Side-chain replacements in a minibinder against endoribonuclease YbeY

The target is endoribonuclease YbeY from Actinomycetes.

Target sequence: MTEVINETDYEIDGAEFAALADHVLTNMHVATDAELNILFIDPKPMEDLHIRWLDLPGPTDVMSFPMDELRPGTADRPTPTGTLGDICICPQVAEQQAKDAGHTTVEEMLMLATHGMLHLLGYDHAEEDEKKEMFALQRTLLLTFLATR

Starting binder sequence: GEDEDEEIEERVEEILELMIELIEVEEDDDDPEEYEDLMEELVDIFKDFLDDIDEDVIYIMIEFFFNLLKDGDEDTFRKALEWFLRDYNREDFR

Backbone model:
């Protein structure tokens, strides 16, 4: 079950982000009733998390906090339900990034949420092969979601 | 341009035709070798059309559009797939 919590002054369509989560989990063959929280927070709370958990200064665009360390399943063997974790997104940082990239702020935040969910599912981009796979999958999931919207 | 639009439309119809066959083979459940052959054709078309994409990602694409066709109609499928193919290859996408 995906819960969307907005602690900012930005307008956030929580139903859209919950639908995105259902889309990602369905296509990665994870039980869609797995527990996931997507939190939208201001820069100061994001900076506090960034320092506390990664020992890095400044707010960042997205942070992911895995719980049960669920992994993608297959059609024959879907991953059973559990607690996926939390995703924190900073809309103010996303807005600045969206301007630089030529996207809308909402498109950027949808991308960041997708990115965060793949991190919770064990994907990483520390190495070039991992990076290529993760970003191709991220684009596929985002574009298939948008194609049916 | 016009050449790209025609190529995308041609590929959409080619993929649709194969997906309809795949649905029929799946429903009959009497020729698993034909199912596998159709899947291989679909994989080849996506690989030829898209930049060097991991097959695991292509299987996710195929499964998504296959289910979209099964649960909906051909018009919905065409619009979604055309949009997807056009946007996927648009611009430098790292």
């Amino acid at each position: 079950m995906t819960e969307v919590i907005n602690e900012t002054d930005y307008e956030i369509d929580g139903a859209e982000f919950a639908a995105l989560a259902d889309h990602v989990l369905t296509n990665m063959h994870v039980a869609t009733d797995a527990e996931l929280n997507i939190l939208f927070i201001d820069p100061k709370p994001m900076e506090d998390l960034h320092i506390r958990w990664l020992d890095l200064p400044g707010p960042t665009d997205v942070m992911s906090f895995p719980m049960d360390e669920l992994r993608p399943g297959t059609a024959d063997r879907p991953t059973p339900t559990g607690t996926l974790g939390d995703i924190c997104i900073c809309p103010q940082v996303a807005e600045q990034q969206a301007k630089d990239a030529g996207h809308t702020t909402v498109e950027e935040m949808l991308m960041l949420a997708t990115h965060g969910m793949l991190h919770l599912l064990g994907y990483d981009h520390a190495e070039e092969d991992e990076k290529k796979e993760m970003f191709a999958l991220q684009r596929t999931l985002l574009l298939t979601f948008l194609a049916t919207r | 341009g016009e050449d790209e639009d025609e190529e995308i439309e041609e590929r959409v119809e080619e993929i649709l035709e194969l997906m309809i066959e795949l649905i029929e083979v799946e429903e009959d459940d009497d020729d698993p070798e034909e199912y596998e052959d159709l899947m291989e054709e679909l994989v080849d078309i996506f690989k030829d059309f898209l930049d060097d994409i991991d097959e695991d990602v292509i299987y996710i694409m195929i499964e998504f559009f296959f289910n979209l066709l099964k649960d909906g109609d051909e018009d919905t499928f065409r619009k979604a797939l055309e949009w997807f193919l056009r946007d996927y290859n648009r611009e430098d996408f790292r």

All structures and effects on binding described here are computed, and none has been measured.

The first trial makes the replacement F65Q in the binder's third helix, where Phe65 rests against target Thr144. F65Q is predicted to make binding much weaker. No reliable bound arrangement emerges, so the glutamine's contacts are unknown, but a flexible polar chain may be a poor substitute for a ring on this surface. The starting design remains the baseline.

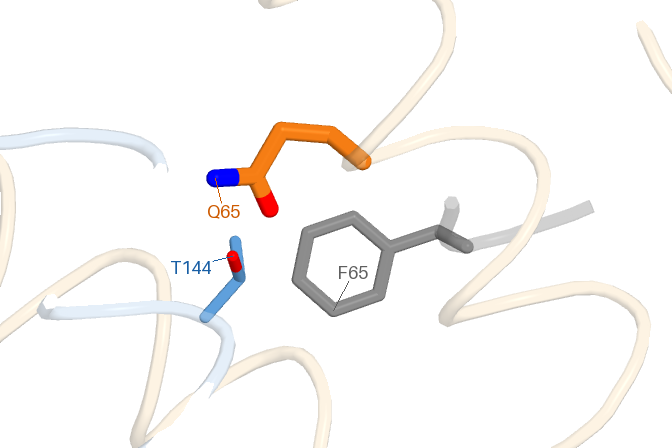
F65Q beside target Thr144, with the old side chain in gray, the new one in orange and target residues in blue. Here and below, any dashes link polar atoms that lie close in one sampled model; the text follows the consensus of the predictions, so the two can differ.

The second trial modifies the neighboring position through F64Y. Binder Phe64 lies against target His23, Thr144 and Thr148. Predicted affinity falls sharply, and again the complex cannot be modelled with confidence. Tyrosine adds only a hydroxyl, which suggests that the site lacks either room or a hydrogen-bonding partner for it.

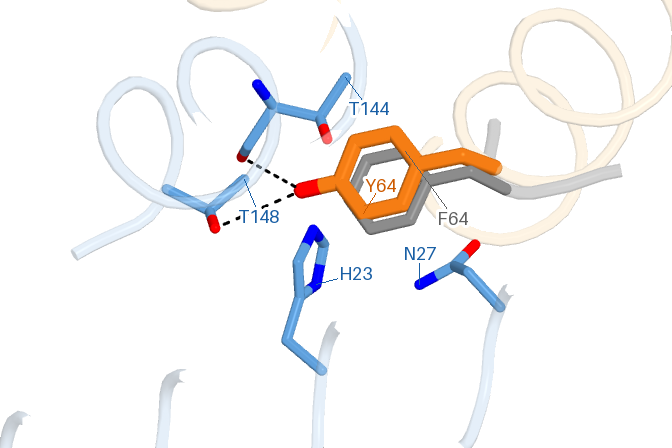
F64Y with target His23, Asn27, Thr144 and Thr148.

The third trial, F64V+A80E, replaces the same ring together with Ala80, which touches target Ala147 from the binder's fourth helix. The pair is computed to be unfavorable for binding. The binder shifts, with Val64 meeting target Asn27, Thr140 and Thr144 and Glu80 staying on Ala147, while binder Asp52 loses its salt bridge to target Lys132. Valine may be too small, or glutamate ill suited to a nonpolar neighbor; the two cannot be separated.

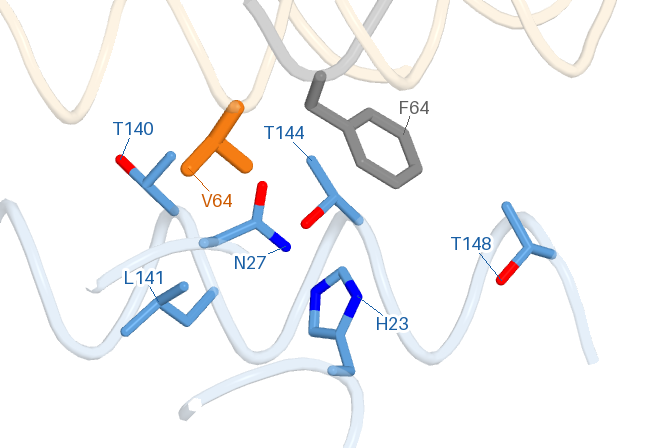
F64V with target His23, Asn27, Thr140, Leu141, Thr144 and Thr148.

The fourth trial, V57L+F64Y, couples the tyrosine with a replacement of binder Val57, which contacts target Ala136, Leu137 and Thr140. Under V57L+F64Y, modelled binding is far worse, and no dependable complex is found. F64Y alone behaves the same way, so little can be said of the leucine except that it does not compensate.

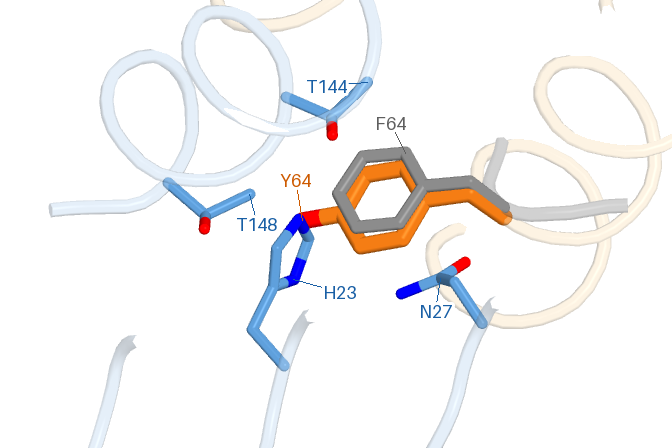
F64Y with target His23, Asn27, Thr144 and Thr148, the variant laid onto the earlier design's pose.

The fifth trial introduces D54S in a binder loop, where Asp54 sits close to the like charge of target Glu133. Predicted engagement of the target intensifies greatly. Ser54 hydrogen-bonds to Glu133, including through the backbone, and the binder resettles so that its Ile53 lies on target Lys132 and Glu133 and its Asp56 moves away from Glu133. Exchanging a repelling carboxylate for a small hydrogen-bond donor probably explains the gain. This variant becomes the baseline.

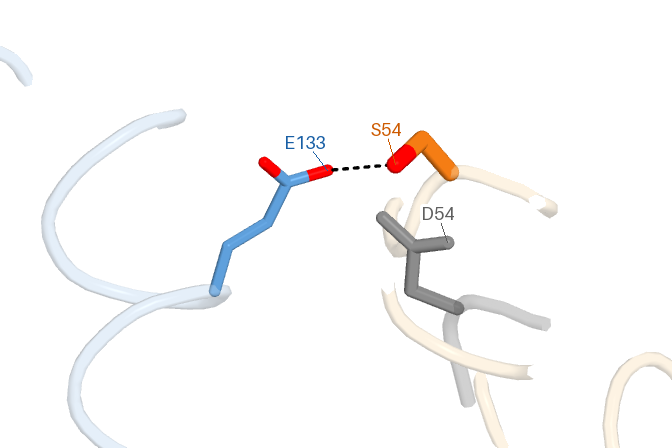
D54S beside target Glu133.

The sixth trial tests A80V, with binder Ala80 now facing target Thr144. A80V makes computed binding weaker. Val80 touches target Leu143 instead, while binder Phe65 leaves Thr144 and binder Thr76 leaves target Ala147 and Thr148. The branched side chain may hold apart helices that alanine lets approach closely.

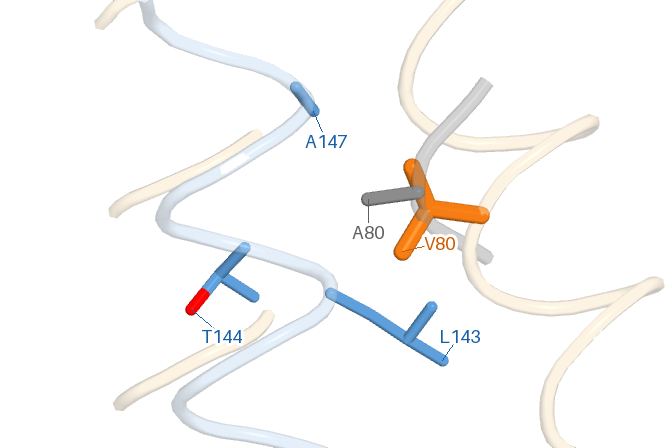
A80V with target Leu143, Thr144 and Ala147.

In the seventh trial the binder is modified through F65H, at a ring that in this baseline covers target Thr140 and Thr144. Its expected affinity falls steeply. His65 only grazes the two threonines, and binder Phe93 loses touch with target Ala136. The smaller, more polar ring seems to cover the threonine methyl groups poorly in this setting.

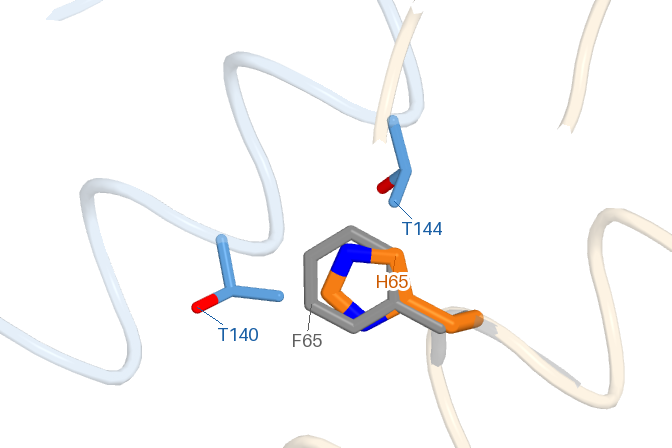
F65H with target Thr140 and Thr144.

The eighth trial, S54F, replaces the binder serine that hydrogen-bonds to target Glu133. S54F is predicted to be unfavorable for binding. Phe54 spreads over target Lys132, Glu133 and Ala136, but the hydrogen bonds disappear, and as the binder moves, its Asp52 parts from Lys132 and its Asp56 returns toward Glu133. Removing the original charge is apparently only part of serine's value, since its small size and hydroxyl also seem to matter.

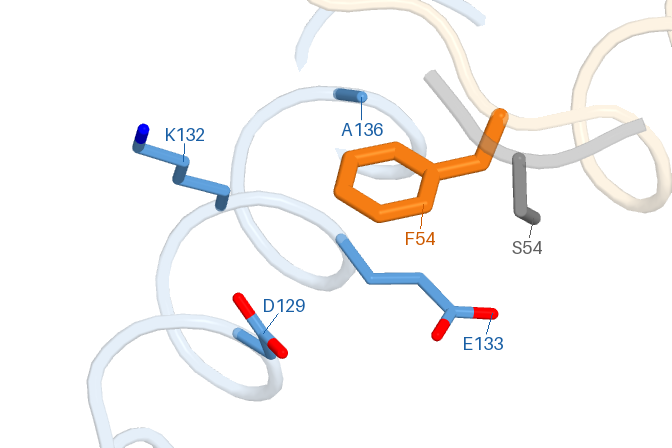
S54F with target Asp129, Lys132, Glu133 and Ala136, the old binder laid onto the new pose.

The ninth trial, F65W, enlarges the binder ring lying on target Thr140 and Thr144. Under F65W, predicted binding is worse. Trp65 keeps both contacts, but binder Lys79 loses its hydrogen bond to the backbone of target Ala147, and binder Thr76 slips off target Thr148. The extra bulk may disturb the adjacent helix, a cost that a new salt bridge from binder Arg94 to target Glu108 does not offset.

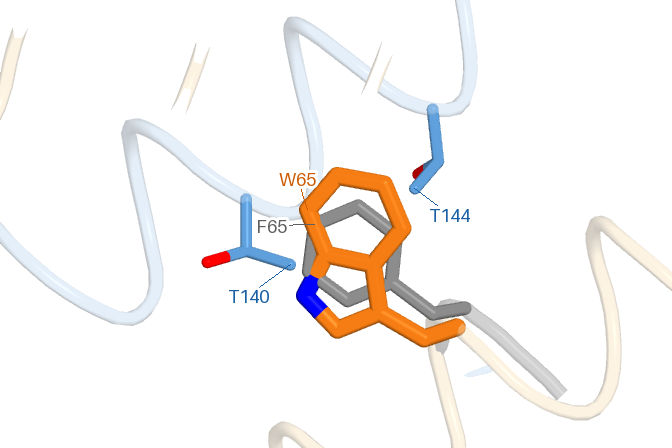
F65W with target Thr140 and Thr144.

The tenth trial applies D52P to the binder aspartate that forms a salt bridge with target Lys132. Modelled engagement persists essentially unchanged. Pro52 scarcely reaches target Asp129 and Glu133, while binder Phe84, Tyr88 and Phe93 pick up contacts elsewhere. The salt bridge may be worth little, as is common for exposed ones, or the new packing may make up for it. The baseline keeps Asp52.

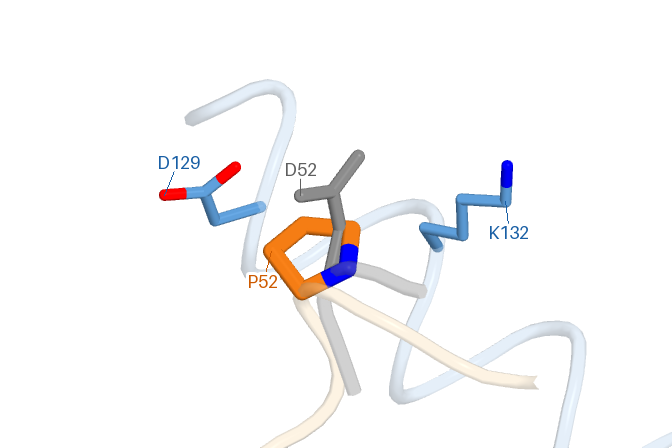
D52P with target Asp129 and Lys132.

The eleventh trial is I53V+D87E. Binder Ile53 lies on target Lys132 and Glu133, and binder Asp87 at this stage forms a salt bridge with target Arg139. I53V+D87E makes predicted binding stronger. In the shifted complex, Val53 has no lasting contact with the target, whereas Glu87 makes a backbone hydrogen bond with Arg139 and leans on target Leu143. Binder Val57 regains target Ala136 and Thr140. The new seating may be responsible, but neither replacement can be credited alone. Both enter the baseline.

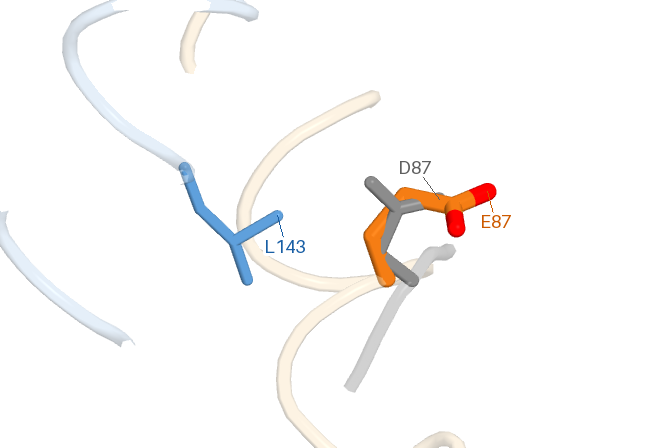
D87E beside target Leu143, the old binder laid onto the new pose.

The twelfth trial modifies the binder's tail through F93I. Phe93 contacts target Arg139, Leu142 and Leu143 and makes a backbone hydrogen bond with Arg139. Computed affinity holds about steady. Ile93 keeps the hydrogen bond but gives up the packing, which suggests that this ring near the chain's end contributes little. The replacement is not retained.

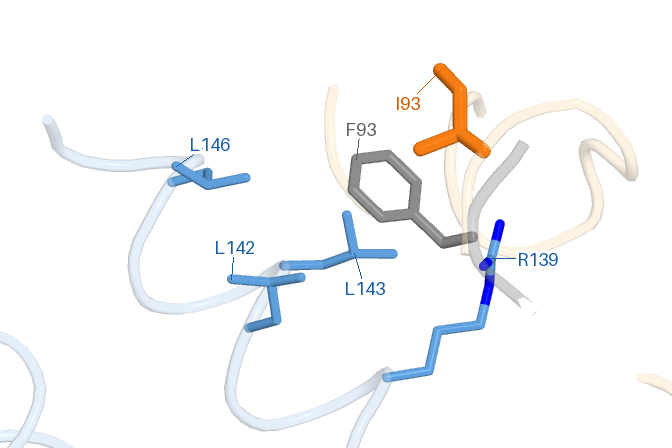
F93I with target Arg139, Leu142, Leu143 and Leu146.

The thirteenth trial, F64I, returns to the binder ring against target His23, Thr144 and Thr148. F64I is predicted to be favorable for binding. The binder shifts, and Ile64 nestles among target Asn27, Thr140, Leu141 and Thr144. Binder Ser54 recovers a backbone hydrogen bond with target Glu133 that was lost in the eleventh trial, and binder Asp56 withdraws from that glutamate. A branched aliphatic chain seems to fit here better than either ring, and it reaches Leu141, which valine did not. Ile64 joins the baseline.

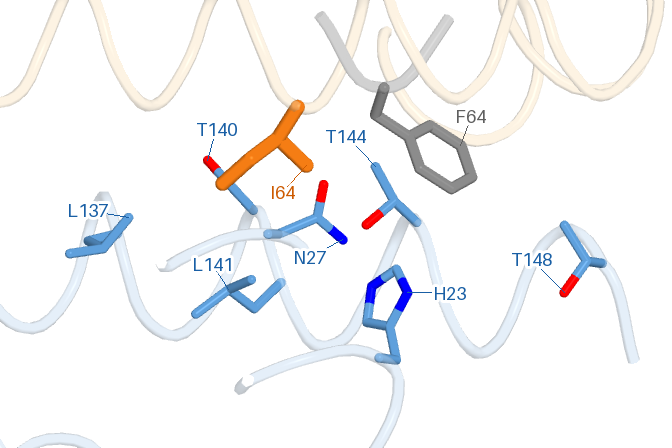
F64I with target His23, Asn27, Leu137, Thr140, Leu141, Thr144 and Thr148.

The fourteenth trial, E87D, shortens binder Glu87, which now forms a salt bridge with target Arg139. Under E87D, expected binding is largely unaffected. Asp87 makes the same bridge, and binder Lys79 and Trp83 gain contact with target Ala147. Either acid appears to serve, hinting that the earlier paired gain may owe more to I53V, although the background has since changed. Glu87 stays in the baseline.

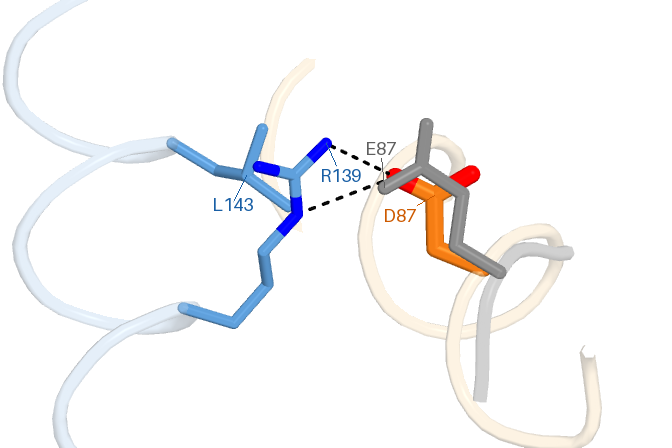
E87D with target Arg139 and Leu143.

The fifteenth trial, N67A+E87D, repeats that replacement opposite target Arg139 and also changes binder Asn67, which hydrogen-bonds to target Asn27. Predicted engagement wanes. Asp87 retains its salt bridge, but Ala67 hardly reaches Asn27. Because E87D alone is neutral on the same baseline, the loss points to N67A, most likely through the missing hydrogen bond.

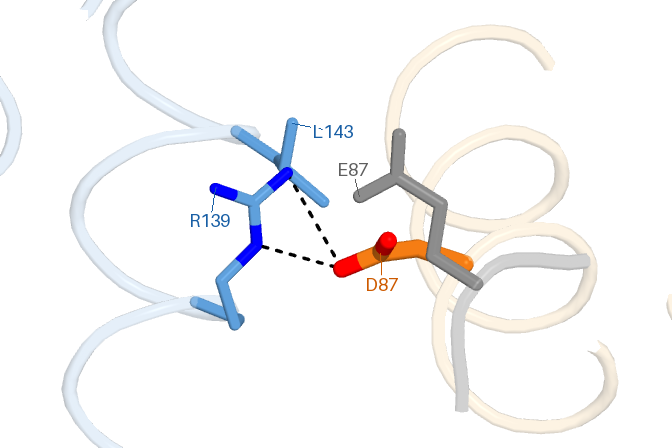
E87D, from the N67A+E87D variant, with target Arg139 and Leu143.

The sixteenth trial, D52E, lengthens a binder aspartate that bridges to target Lys132 while pressing against the like-charged target Asp129. D52E makes no appreciable difference to computed binding. Glu52 keeps the bridge and clears Asp129, so any relief of repulsion may be balanced by lost packing. As with proline, the position appears permissive, and the baseline is unchanged.

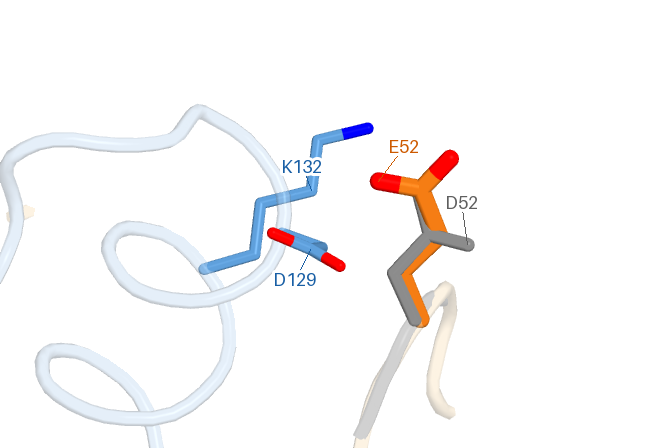
D52E with target Asp129 and Lys132.

The seventeenth trial modifies the binder through F65H+T76N. Its Phe65 covers target Thr140 and Thr144, and its Thr76 touches target Ala147 and Thr148. Predicted affinity stays about level. His65 holds only Thr140, Asn76 keeps the threonine's contacts, and binder Lys79 gains a hydrogen bond to the backbone of Ala147. Histidine was very costly earlier, so Asn76 or the intervening baseline changes may accommodate it; the contacts do not settle which. The pair is not adopted.

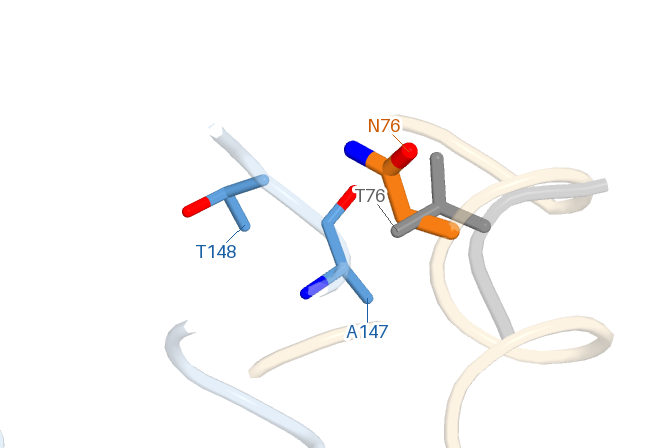
T76N with target Ala147 and Thr148.

The best design overall is that of the thirteenth trial, carrying I53V+D54S+F64I+D87E. It is predicted to bind far better than the starting design, and its interface is modelled with confidence.

Final binder sequence: GEDEDEEIEERVEEILELMIELIEVEEDDDDPEEYEDLMEELVDIFKDFLDDVSEDVIYIMIEIFFNLLKDGDEDTFRKALEWFLREYNREDFR

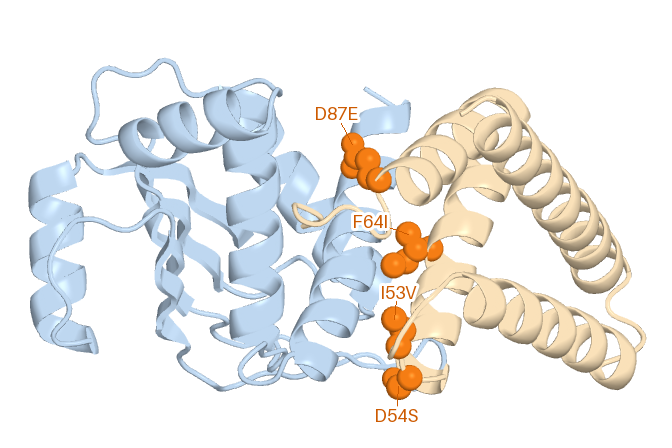
The final complex, with the target in pale blue, the binder in pale orange and side chains that differ from the start as orange spheres.

The predictions favor a binder that lays closely fitted nonpolar side chains along the target helix from Ala136 to Thr148. Binder position 64 does best with isoleucine against target Thr140, Leu141 and Thr144, and poorly with tyrosine. Position 65 is safest as phenylalanine, since glutamine and tryptophan cost predicted affinity and histidine is tolerated in only one context. Position 80 is best left as alanine. Binder Met61, Trp83 and Phe84 complete this surface, although they are untested.

Around that core, the predictions favor a small hydrogen-bonding residue such as serine at binder position 54 facing target Glu133, asparagine at 67 facing target Asn27, and either acid at 87 facing target Arg139. Valine at 53 is favored as part of a pair, while positions 52 and 93 allow some latitude. The features to avoid are a negative charge or a bulky ring at 54, added bulk where the helices meet, and loss of the hydrogen bond to Asn27.